Biochemist: The target is a NUDIX domain-containing protein from Parageobacillus, with this sequence: MAEARIFGDRLEHVHYHVRKGAYAVSINDGMVAAVKTPTGYFLPGGGLEGTEILENCLKREVLGETGHHIRILLFIGRAQKYFYSTTFHDYMDSAGFFYIAEMWESTILFAKKTTN

The starting nanobody, numbered sequentially along its chain, is: QVQLQESGGGLVQPGGSLRLSCAASGRTSGFQLLSWFRQAPGKEREFVAVASLDTGSTFYADSVQGRFTVSRDDAKNTVYLQMNSLKPEDTAVYYCAIILLGLGKLNFLYWGQGTQVTVSA

Modelled complex:
Amino acid sequence: MAEARIFGDRLEHVHYHVRKGAYAVSINDGMVAAVKTPTGYFLPGGGLEGTEILENCLKREVLGETGHHIRILLFIGRAQKYFYSTTFHDYMDSAGFFYIAEMWESTILFAKKTTN
Amino acid sequence: QVQLQESGGGLVQPGGSLRLSCAASGRTSGFQLLSWFRQAPGKEREFVAVASLDTGSTFYADSVQGRFTVSRDDAKNTVYLQMNSLKPEDTAVYYCAIILLGLGKLNFLYWGQGTQVTVSA
């Protein structure tokens, strides 16, 4: 596994909330997909839930965000960031794992979303 | 903050070779992902190749796989696209782009100006 690119300063006497996420550089018909926001672009993806492995997390998140299934082609790197989250009111140790993926056939409207 | 300059384009016969360069200048904490795209007349810009500057992993569009190779010269902060066995279909303006990987965010922060590649008998 490649050495992570580190962002932010790790403080010595701070307990960090650890989060992992998987993100895709998605290629579709020769285009790279990204989501534009007022502060820039971001890759489809998201955080791990429970004990799932990174591949399953990535497939789940991309399907939910874009409606596309993906085929994961290549791991391209990881990044780690230490920061204080004003949203979570907590110090965060966030790790991202980045993949090249190919989007294929849009699927299926989910009839309803349920949590729990 | 980051400026990109492509070079190395030109006119070449089918079967020939060219090496494109993408020189990066300006301030960044480092490049994580460098991509090549191309745009032929009357077509949308399309993906050609991508390299992870962190792992060295590369990925190529099917149309160029086996013919094009990305390489880098870290001392010069430059990435190359070696294009072999060129075909008329490879005629396009070639662009480099840098994608900075951040957690939860990705920017195509910078595009180069493009360099013309023409493959003609």
């Amino acid at each position: 596994m490649a050495e992570a690119r580190i962002f932010g300063d790790r403080l010595e006497h701070v307990h960090y909330h650890v989060r992992k996420g998987a993100y895709a550089v998605s290629i579709n018909d020769g285009m790279v997909a990204a989501v534009k926001t007022p502060t820039g672009y971001f890759l489809p993806g998201g955080g791990l839930e429970g004990t799932e492995i990174l591949e399953n997390c990535l497939k789940r998140e991309v399907l939910g965000e874009t409606g596309h299934h993906i085929r994961i082609l290549l791991f391209i790197g990881r990044a780690q960031k230490y920061f204080y989250s004003t949203t979570f009111h907590d110090y965060m140790d966030s790790a991202g794992f980045f993949y090249i993926a190919e989007m294929w056939e849009s699927t299926i409207l989910f009839a309803k979303k349920t949590t729990n | 903050q980051v400026q990109l300059q492509e070079s190395g384009g030109g006119l070449v016969q089918p079967g020939g070779s060219l090496r494109l360069s993408c020189a990066a200048s300006g301030r960044t904490s480092g490049f994580q992902l460098l991509s090549w795209f191309r745009q032929a007349p009357g077509k949308e810009r399309e993906f050609v190749a991508v390299a992870s500057l962190d792992t060295g992993s590369t990925f190529y569009a099917d149309s160029v796989q086996g013919r094009f190779t990305v390489s880098r010269d870290d001392a010069k902060n430059t990435v190359y696209l070696q294009m072999n066995s060129l075909k008329p279909e490879d005629t396009a303006v070639y662009y480099c782009a840098i994608i900075l990987l951040g957690l939860g965010k990705l920017n195509f922060l910078y595009w180069g100006q493009g360099t013309q590649v023409t493959v003609s008998a």

All structures and effects on binding here are computed predictions, not measurements.

What happens with binder Ser52 to Arg in CDR2 and Phe108 to Ile in CDR3?

Structural biologist: The design ranks worse and is set aside. Ser52 originally hydrogen-bonds to the backbone of target Ile76, and Phe108 rests on target Val32. The mutant cannot be placed with confidence, so its contacts offer no explanation.

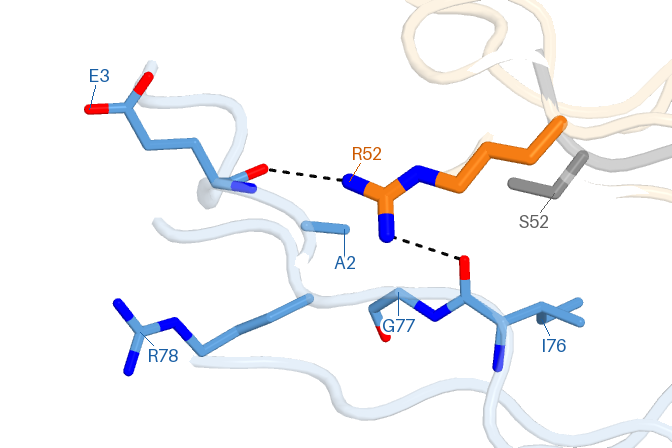
Ser52 to Arg near target Ile76, Gly77 and Arg78, with the old side chain gray, the new one orange and target residues blue. These views use one predicted model apiece and draw its polar contacts as dashes; the text goes by what most predictions agree on, which may be fewer bonds.

Biochemist: And Lys105 to Ser with Leu106 to Ile, both in CDR3?

Structural biologist: The ranking hardly moves, so we keep the starting design. Serine touches target Phe42 as lysine does. Isoleucine preserves the backbone hydrogen bond with target Tyr41 and adds packing on target Val32 and Tyr41, with no apparent net benefit.

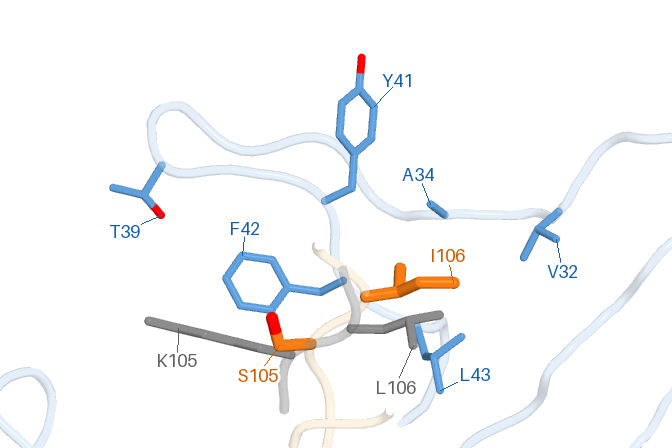
Lys105 to Ser and Leu106 to Ile beside target Val32, Tyr41, Phe42 and Leu43.

Biochemist: What about Gly102 to Tyr and Leu103 to Phe, in the same loop?

Structural biologist: Predicted affinity rises, making this the best design so far. Glycine only grazes target Phe98, whereas tyrosine packs against target Phe7. Leu103 already lies on the target strands around Ala79, Lys81 and Ser94, and phenylalanine extends that coverage to target Phe7, Tyr23 and Gly96. Flat rings plausibly suit this patch of aromatic and small residues, though the pair shares the credit.

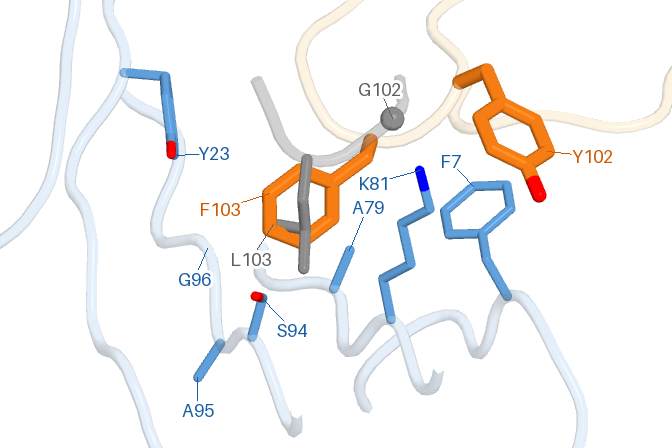
Gly102 to Tyr and Leu103 to Phe with target Phe7, Tyr23, Ala79, Lys81 and Gly96.

Biochemist: From there, how do Gly30 to Leu in CDR1 and Ser57 to Val in CDR2 fare?

Structural biologist: They rank higher, and both are carried forward. Binder position 30 keeps its backbone hydrogen bond to target Arg5, and binder Ser29 gains one. Where Ser57 touches target Leu74, valine also reaches target Ile76. A nonpolar branch between these greasy side chains may outweigh the loss of binder Ser52's hydrogen bond.

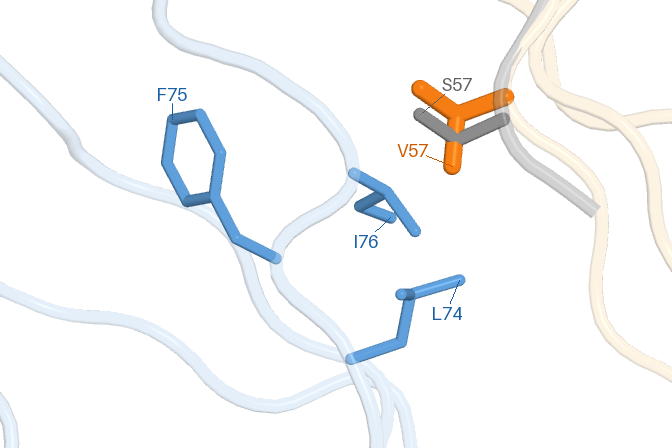
Ser57 to Val next to target Leu74, Phe75 and Ile76.

Biochemist: Suppose we take Ser52 to Asn and Lys105 to Arg.

Structural biologist: That ranks lower than the best design so far, and is dropped. Asparagine restores the hydrogen bond to the backbone of target Ile76, and arginine matches lysine's contacts with target Thr39 and Phe42. However, the binder shifts, parting its Leu33 from target Val25 and its framework Phe37 from target Ile27 and Gly30. That lost packing may be the cost.

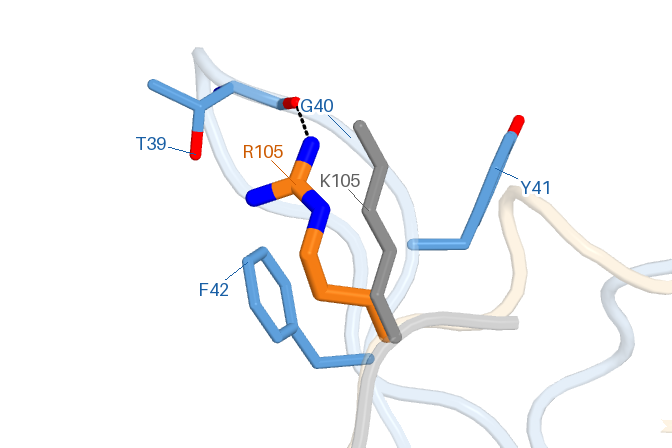
Lys105 to Arg alongside target Thr39, Tyr41 and Phe42.

Biochemist: What if Lys105 to Arg comes with Phe31 to Leu in CDR1 and Leu109 to Met in CDR3?

Structural biologist: This design is predicted to bind more tightly and becomes the best so far. Leu31 keeps phenylalanine's contacts with target Arg5, Phe7 and Phe98, adding target Ala79. Flexible Met109 reaches target Val32, where leucine has no stable contact. Arg105 stays on target Phe42 without the bond to target Thr39, so I suspect the added nonpolar packing helps.

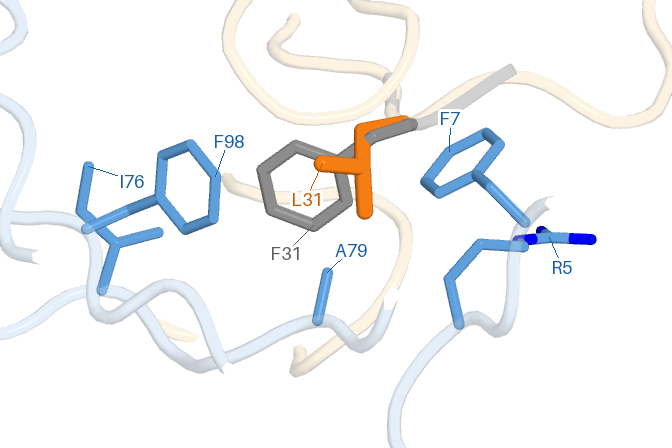
Phe31 to Leu among target Arg5, Phe7, Ala79 and Phe98.

Biochemist: What does Phe108 to Gly do alone?

Structural biologist: It ranks better, and we keep it. By now neither residue at this position has a lasting contact with the target, so contacts don't explain the gain. Glycine might let CDR3 bend more comfortably.

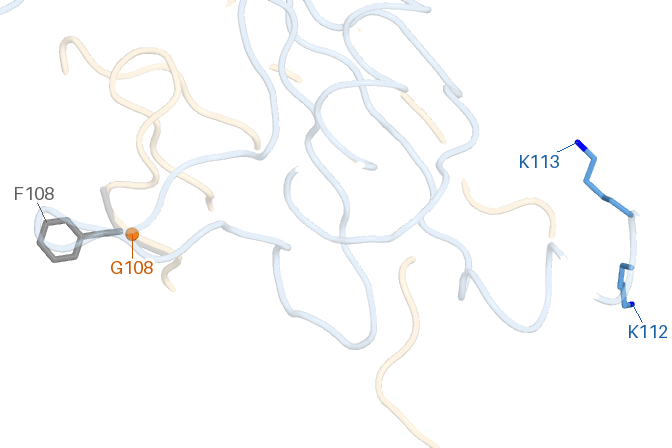
Phe108 to Gly, with target Lys112 and Lys113.

Biochemist: How about Leu33 to Phe in CDR1 with Phe103 to Arg?

Structural biologist: Predicted affinity falls sharply, so neither stays. The pose shifts, and Arg103 abandons phenylalanine's whole patch for target Thr39. Phe33 retains leucine's contact with target Ile76 but trades target Val25 for Gly77 and Phe98. A charged chain probably substitutes poorly for the ring, particularly near target Lys81, though extra bulk at binder position 33 could also hurt.

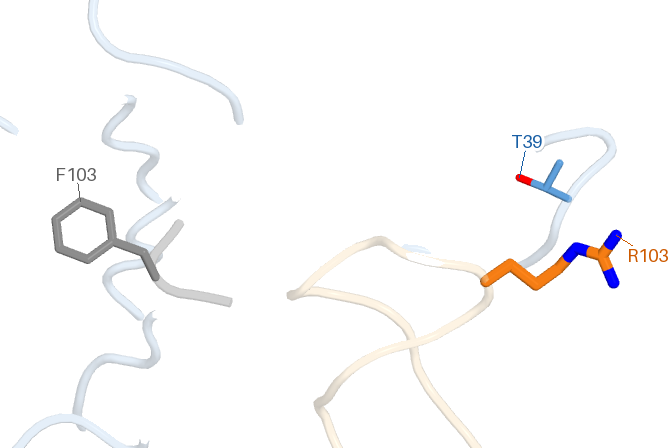
Phe103 to Arg near target Thr39, with the old binder laid onto the new pose.

Biochemist: And Asp54 to Pro in CDR2, with Phe103 to Leu?

Structural biologist: The design ranks far lower and is discarded. Proline touches target Arg5 but cannot replace aspartate's salt bridge to it. Of the ring's broad footprint, Leu103 retains only target Lys81 and Ser94. Either loss could matter.

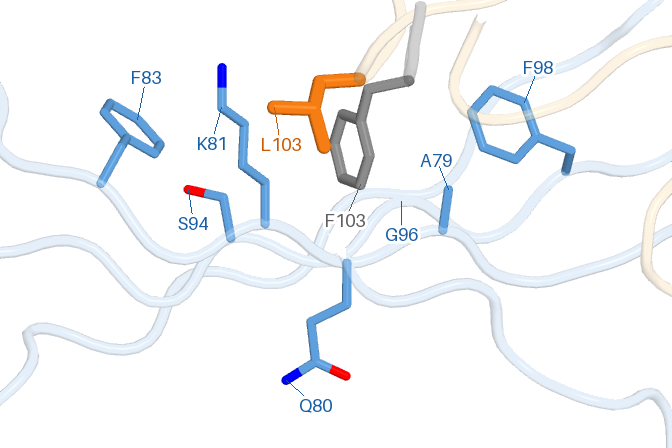
Phe103 to Leu facing target Ala79, Lys81, Ser94 and Gly96.

Biochemist: What about Phe103 to Gly by itself?

Structural biologist: It is predicted to bind much more weakly, so phenylalanine stays. Glycine merely brushes target Lys81, the binder moves, and its Leu31 leaves target Arg5, Phe7 and Phe98. This isolates position 103, suggesting that its side chain both covers the patch and steadies the pose.

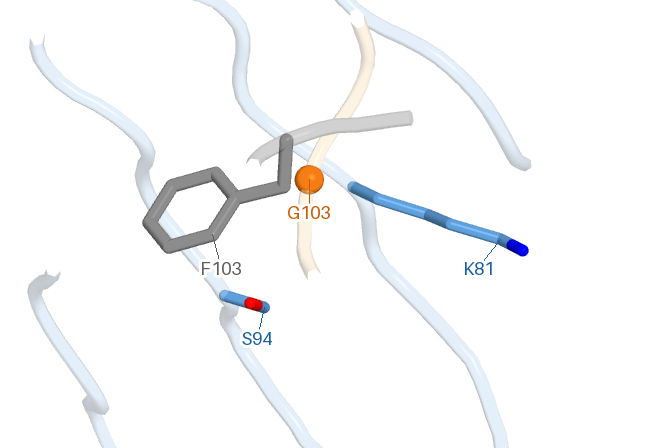
Phe103 to Gly near target Lys81 and Ser94, with the old binder superposed on the new pose.

Biochemist: Take Leu31 to Phe, Phe103 to Ile and Arg105 to Gly together.

Structural biologist: They rank much worse, and none is kept. Ile103 holds the target's Ala79 and Ser94 region but misses its Phe7, Tyr23, Gly96 and Phe98. Phe31 swaps target Phe7 and Phe98 for Ile76 and Gly77, and Gly105 all but loses target Phe42. Thinner packing on the target's aromatic residues is a likely cause.

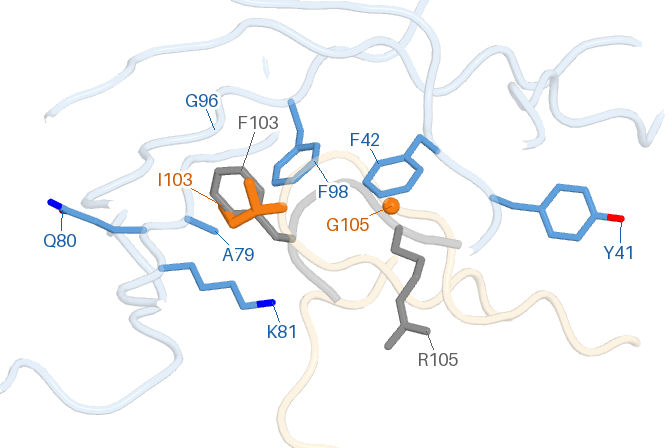
Phe103 to Ile and Arg105 to Gly with target Phe42, Ala79, Lys81 and Phe98.

Biochemist: What comes of Leu30 to Gly, Asp54 to Asn and, in CDR3, Ile99 to Leu?

Structural biologist: Predicted affinity is about level, and the best design so far stands. Binder position 30 only skims the target either way. Leu99 keeps target Val32 but loses Ile27, and neutral Asn54 gives up the salt bridge to target Arg5. That bridge seems dispensable, although new packing elsewhere, including binder Leu106 on target Val32, may compensate.

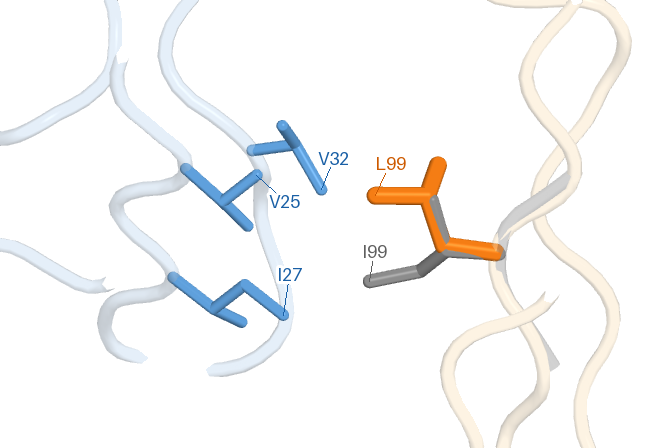
Ile99 to Leu beside target Val25, Ile27 and Val32.

Biochemist: And Tyr102 to Leu with Phe103 to Leu?

Structural biologist: The ranking drops steeply, so both rings remain. Leu102 loses tyrosine's hold on target Phe7 and Lys81, and Leu103 packs only against target Ala79. Being hydrophobic is apparently not enough for this pair of positions.

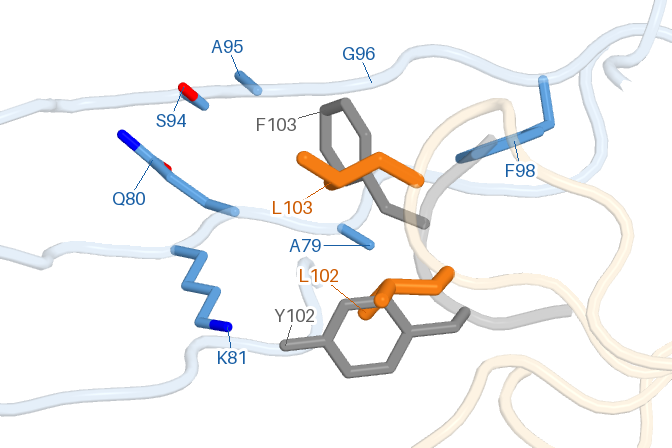
Tyr102 to Leu and Phe103 to Leu over target Ala79, Lys81, Ser94 and Phe98.

Biochemist: How does Val50 to Ile do, with its CDR2 neighbor Ser52 to Asn?

Structural biologist: It ranks higher, giving a new best design so far. Valine scarcely reaches target Ile100, while the longer isoleucine packs against it. Asn52 turns serine's glancing contact with target Ile76 into packing and a backbone hydrogen bond. Asparagine makes that bond in an earlier, lower-ranking design too, so its value may depend on the surrounding residues.

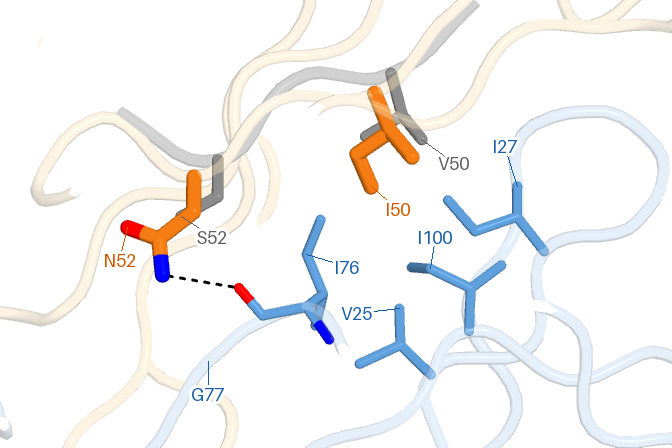
Val50 to Ile and Ser52 to Asn near target Ile76 and Ile100.

Biochemist: What if we then make Ile50 to Val and Phe103 to Leu?

Structural biologist: Predicted affinity falls, and neither is adopted. Valine still packs on target Ile100 here, while position 103 shrinks from its wide footprint to target Ala79 alone. That makes the missing ring the likelier cause.

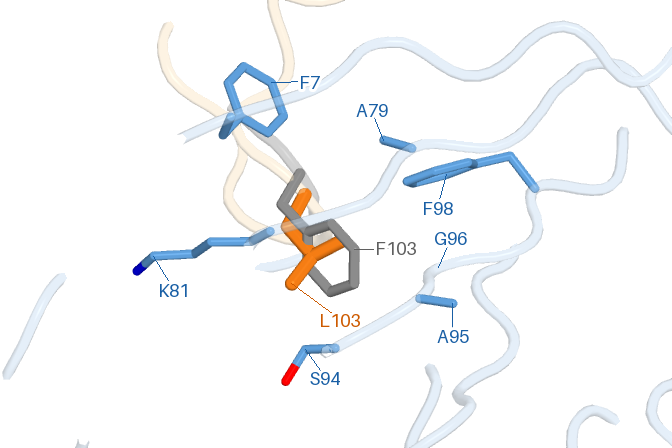
Phe103 to Leu with target Phe7, Ala79, Lys81 and Gly96.

Biochemist: And Phe103 to Gly alone, in this background?

Structural biologist: It ranks far worse and is rejected. Glycine only grazes target Phe7 and Phe98, leaving the ring's patch uncovered. The new CDR2 contacts apparently cannot make up for that.

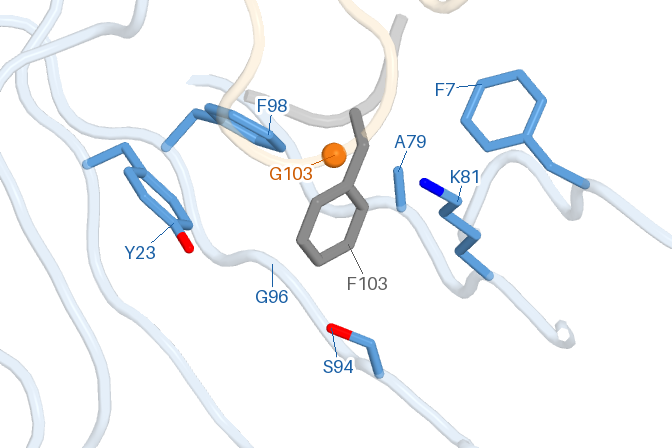
Phe103 to Gly opposite target Phe7, Tyr23, Ala79 and Phe98.

Biochemist: What about Leu33 to Ile, Ile99 to Tyr and Leu106 to Asp?

Structural biologist: That design is predicted to bind far more weakly, so we leave it. The binder repositions, with residue 33 moving from target Val25 to Ile76, and residue 99 from target Ile27 and Val32 to Val25 and Leu43. Asp106 loses leucine's packing and backbone bond with target Tyr41. A carboxylate probably suits that aromatic strand poorly, but either change of shape could contribute.

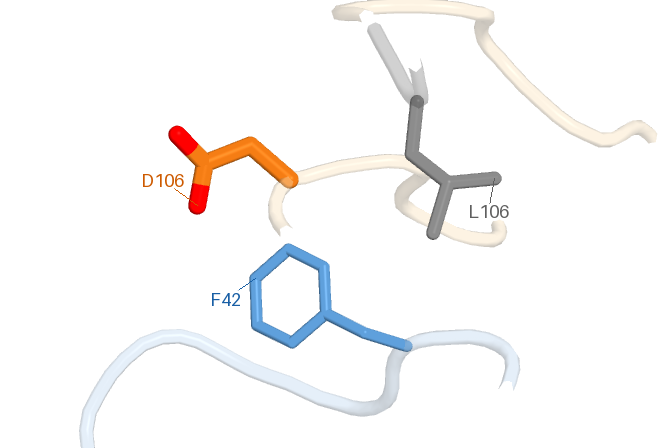
Leu106 to Asp near target Phe42, with the old binder overlaid on the new pose.

Biochemist: How do Leu31 to Thr, Ile99 to Asp and Gly108 to Ser fare?

Structural biologist: They rank much lower and are not retained. In a shifted pose, Thr31 replaces packing on target Arg5 with a backbone hydrogen bond, and Ser108, like glycine, has no stable contact. Asp99 loses isoleucine's hold on target Ile27 and Val32, plausibly because a charge is costly to bury against them.

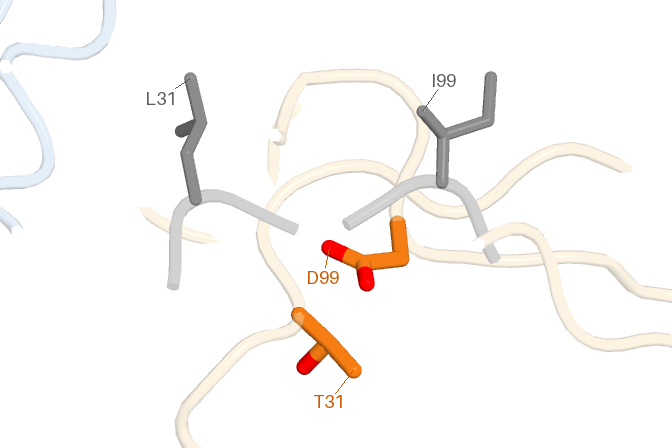
Ile99 to Asp and Leu31 to Thr, with the old binder laid onto the new pose and no target residue close enough to draw.

Biochemist: And Leu33 to His on its own?

Structural biologist: Predicted affinity drops substantially, so leucine stays. Histidine leaves target Val25 for Ile76, and the binder's Ile99 and Leu101 lose target Ile27 and Phe98, respectively. Phenylalanine and isoleucine here also miss target Val25, suggesting that leucine's particular shape matters.

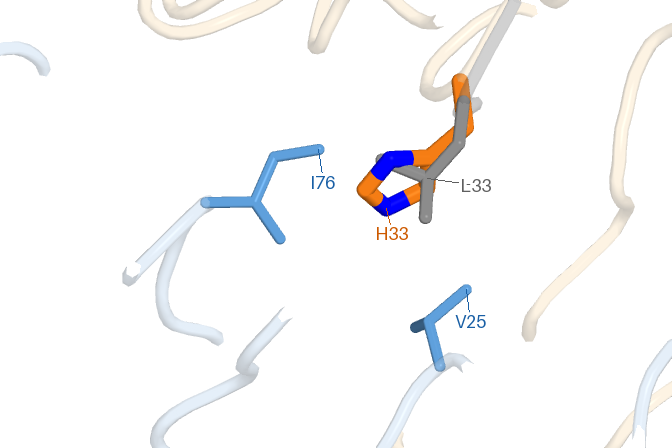
Leu33 to His by target Val25 and Ile76.

Biochemist: Which design is best overall?

Structural biologist: The one that adds Val50 to Ile and Ser52 to Asn. It also carries Leu30, Leu31, Val57, Tyr102, Phe103, Arg105, Gly108 and Met109, ranks far better than the start, and has a confidently predicted interface. Its sequence is: QVQLQESGGGLVQPGGSLRLSCAASGRTSLLQLLSWFRQAPGKEREFVAIANLDTGVTFYADSVQGRFTVSRDDAKNTVYLQMNSLKPEDTAVYYCAIILLYFGRLNGMYWGQGTQVTVSA

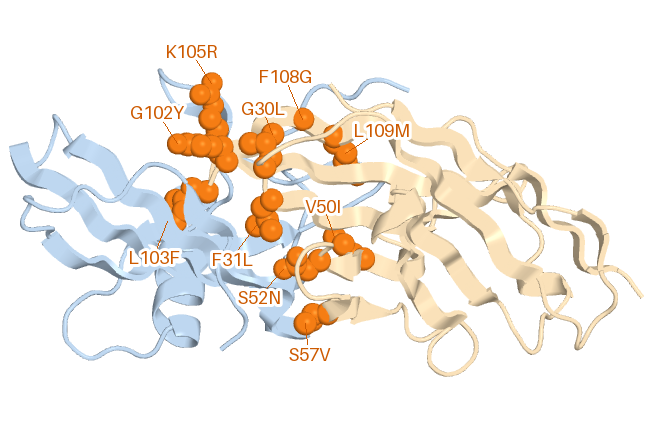
The final complex, with the target pale blue, the binder pale orange and side chains that differ from the start as orange spheres.

Biochemist: So what does this target want from a binder?

Structural biologist: The predictions chiefly favor nonpolar side chains that fit its strands closely. The clearest cases are binder Phe103, spread over target Phe7, Tyr23, Ala79 and Gly96, and binder Leu33, against target Val25. Binder Tyr102 adds a ring on target Phe7. With less direct evidence, they favor aliphatic binder residues at 50 against target Ile100, at 57 against target Ile76, and at 99 and 109 against target Val32.

Around that packing, binder Asn52 bonds to the backbone of target Ile76, and the binder's Gly104 and Leu106 pair backbones with target Leu43 and Tyr41. Binder position 106 accepts leucine or isoleucine, and 108 does better as glycine than phenylalanine. The salt bridge from binder Asp54 to target Arg5 looks optional.

The predictions disfavor removing the ring at binder position 103 or replacing Leu33. Aspartate at binder position 99 or 106 also seems best avoided, although each appears only alongside other mutations.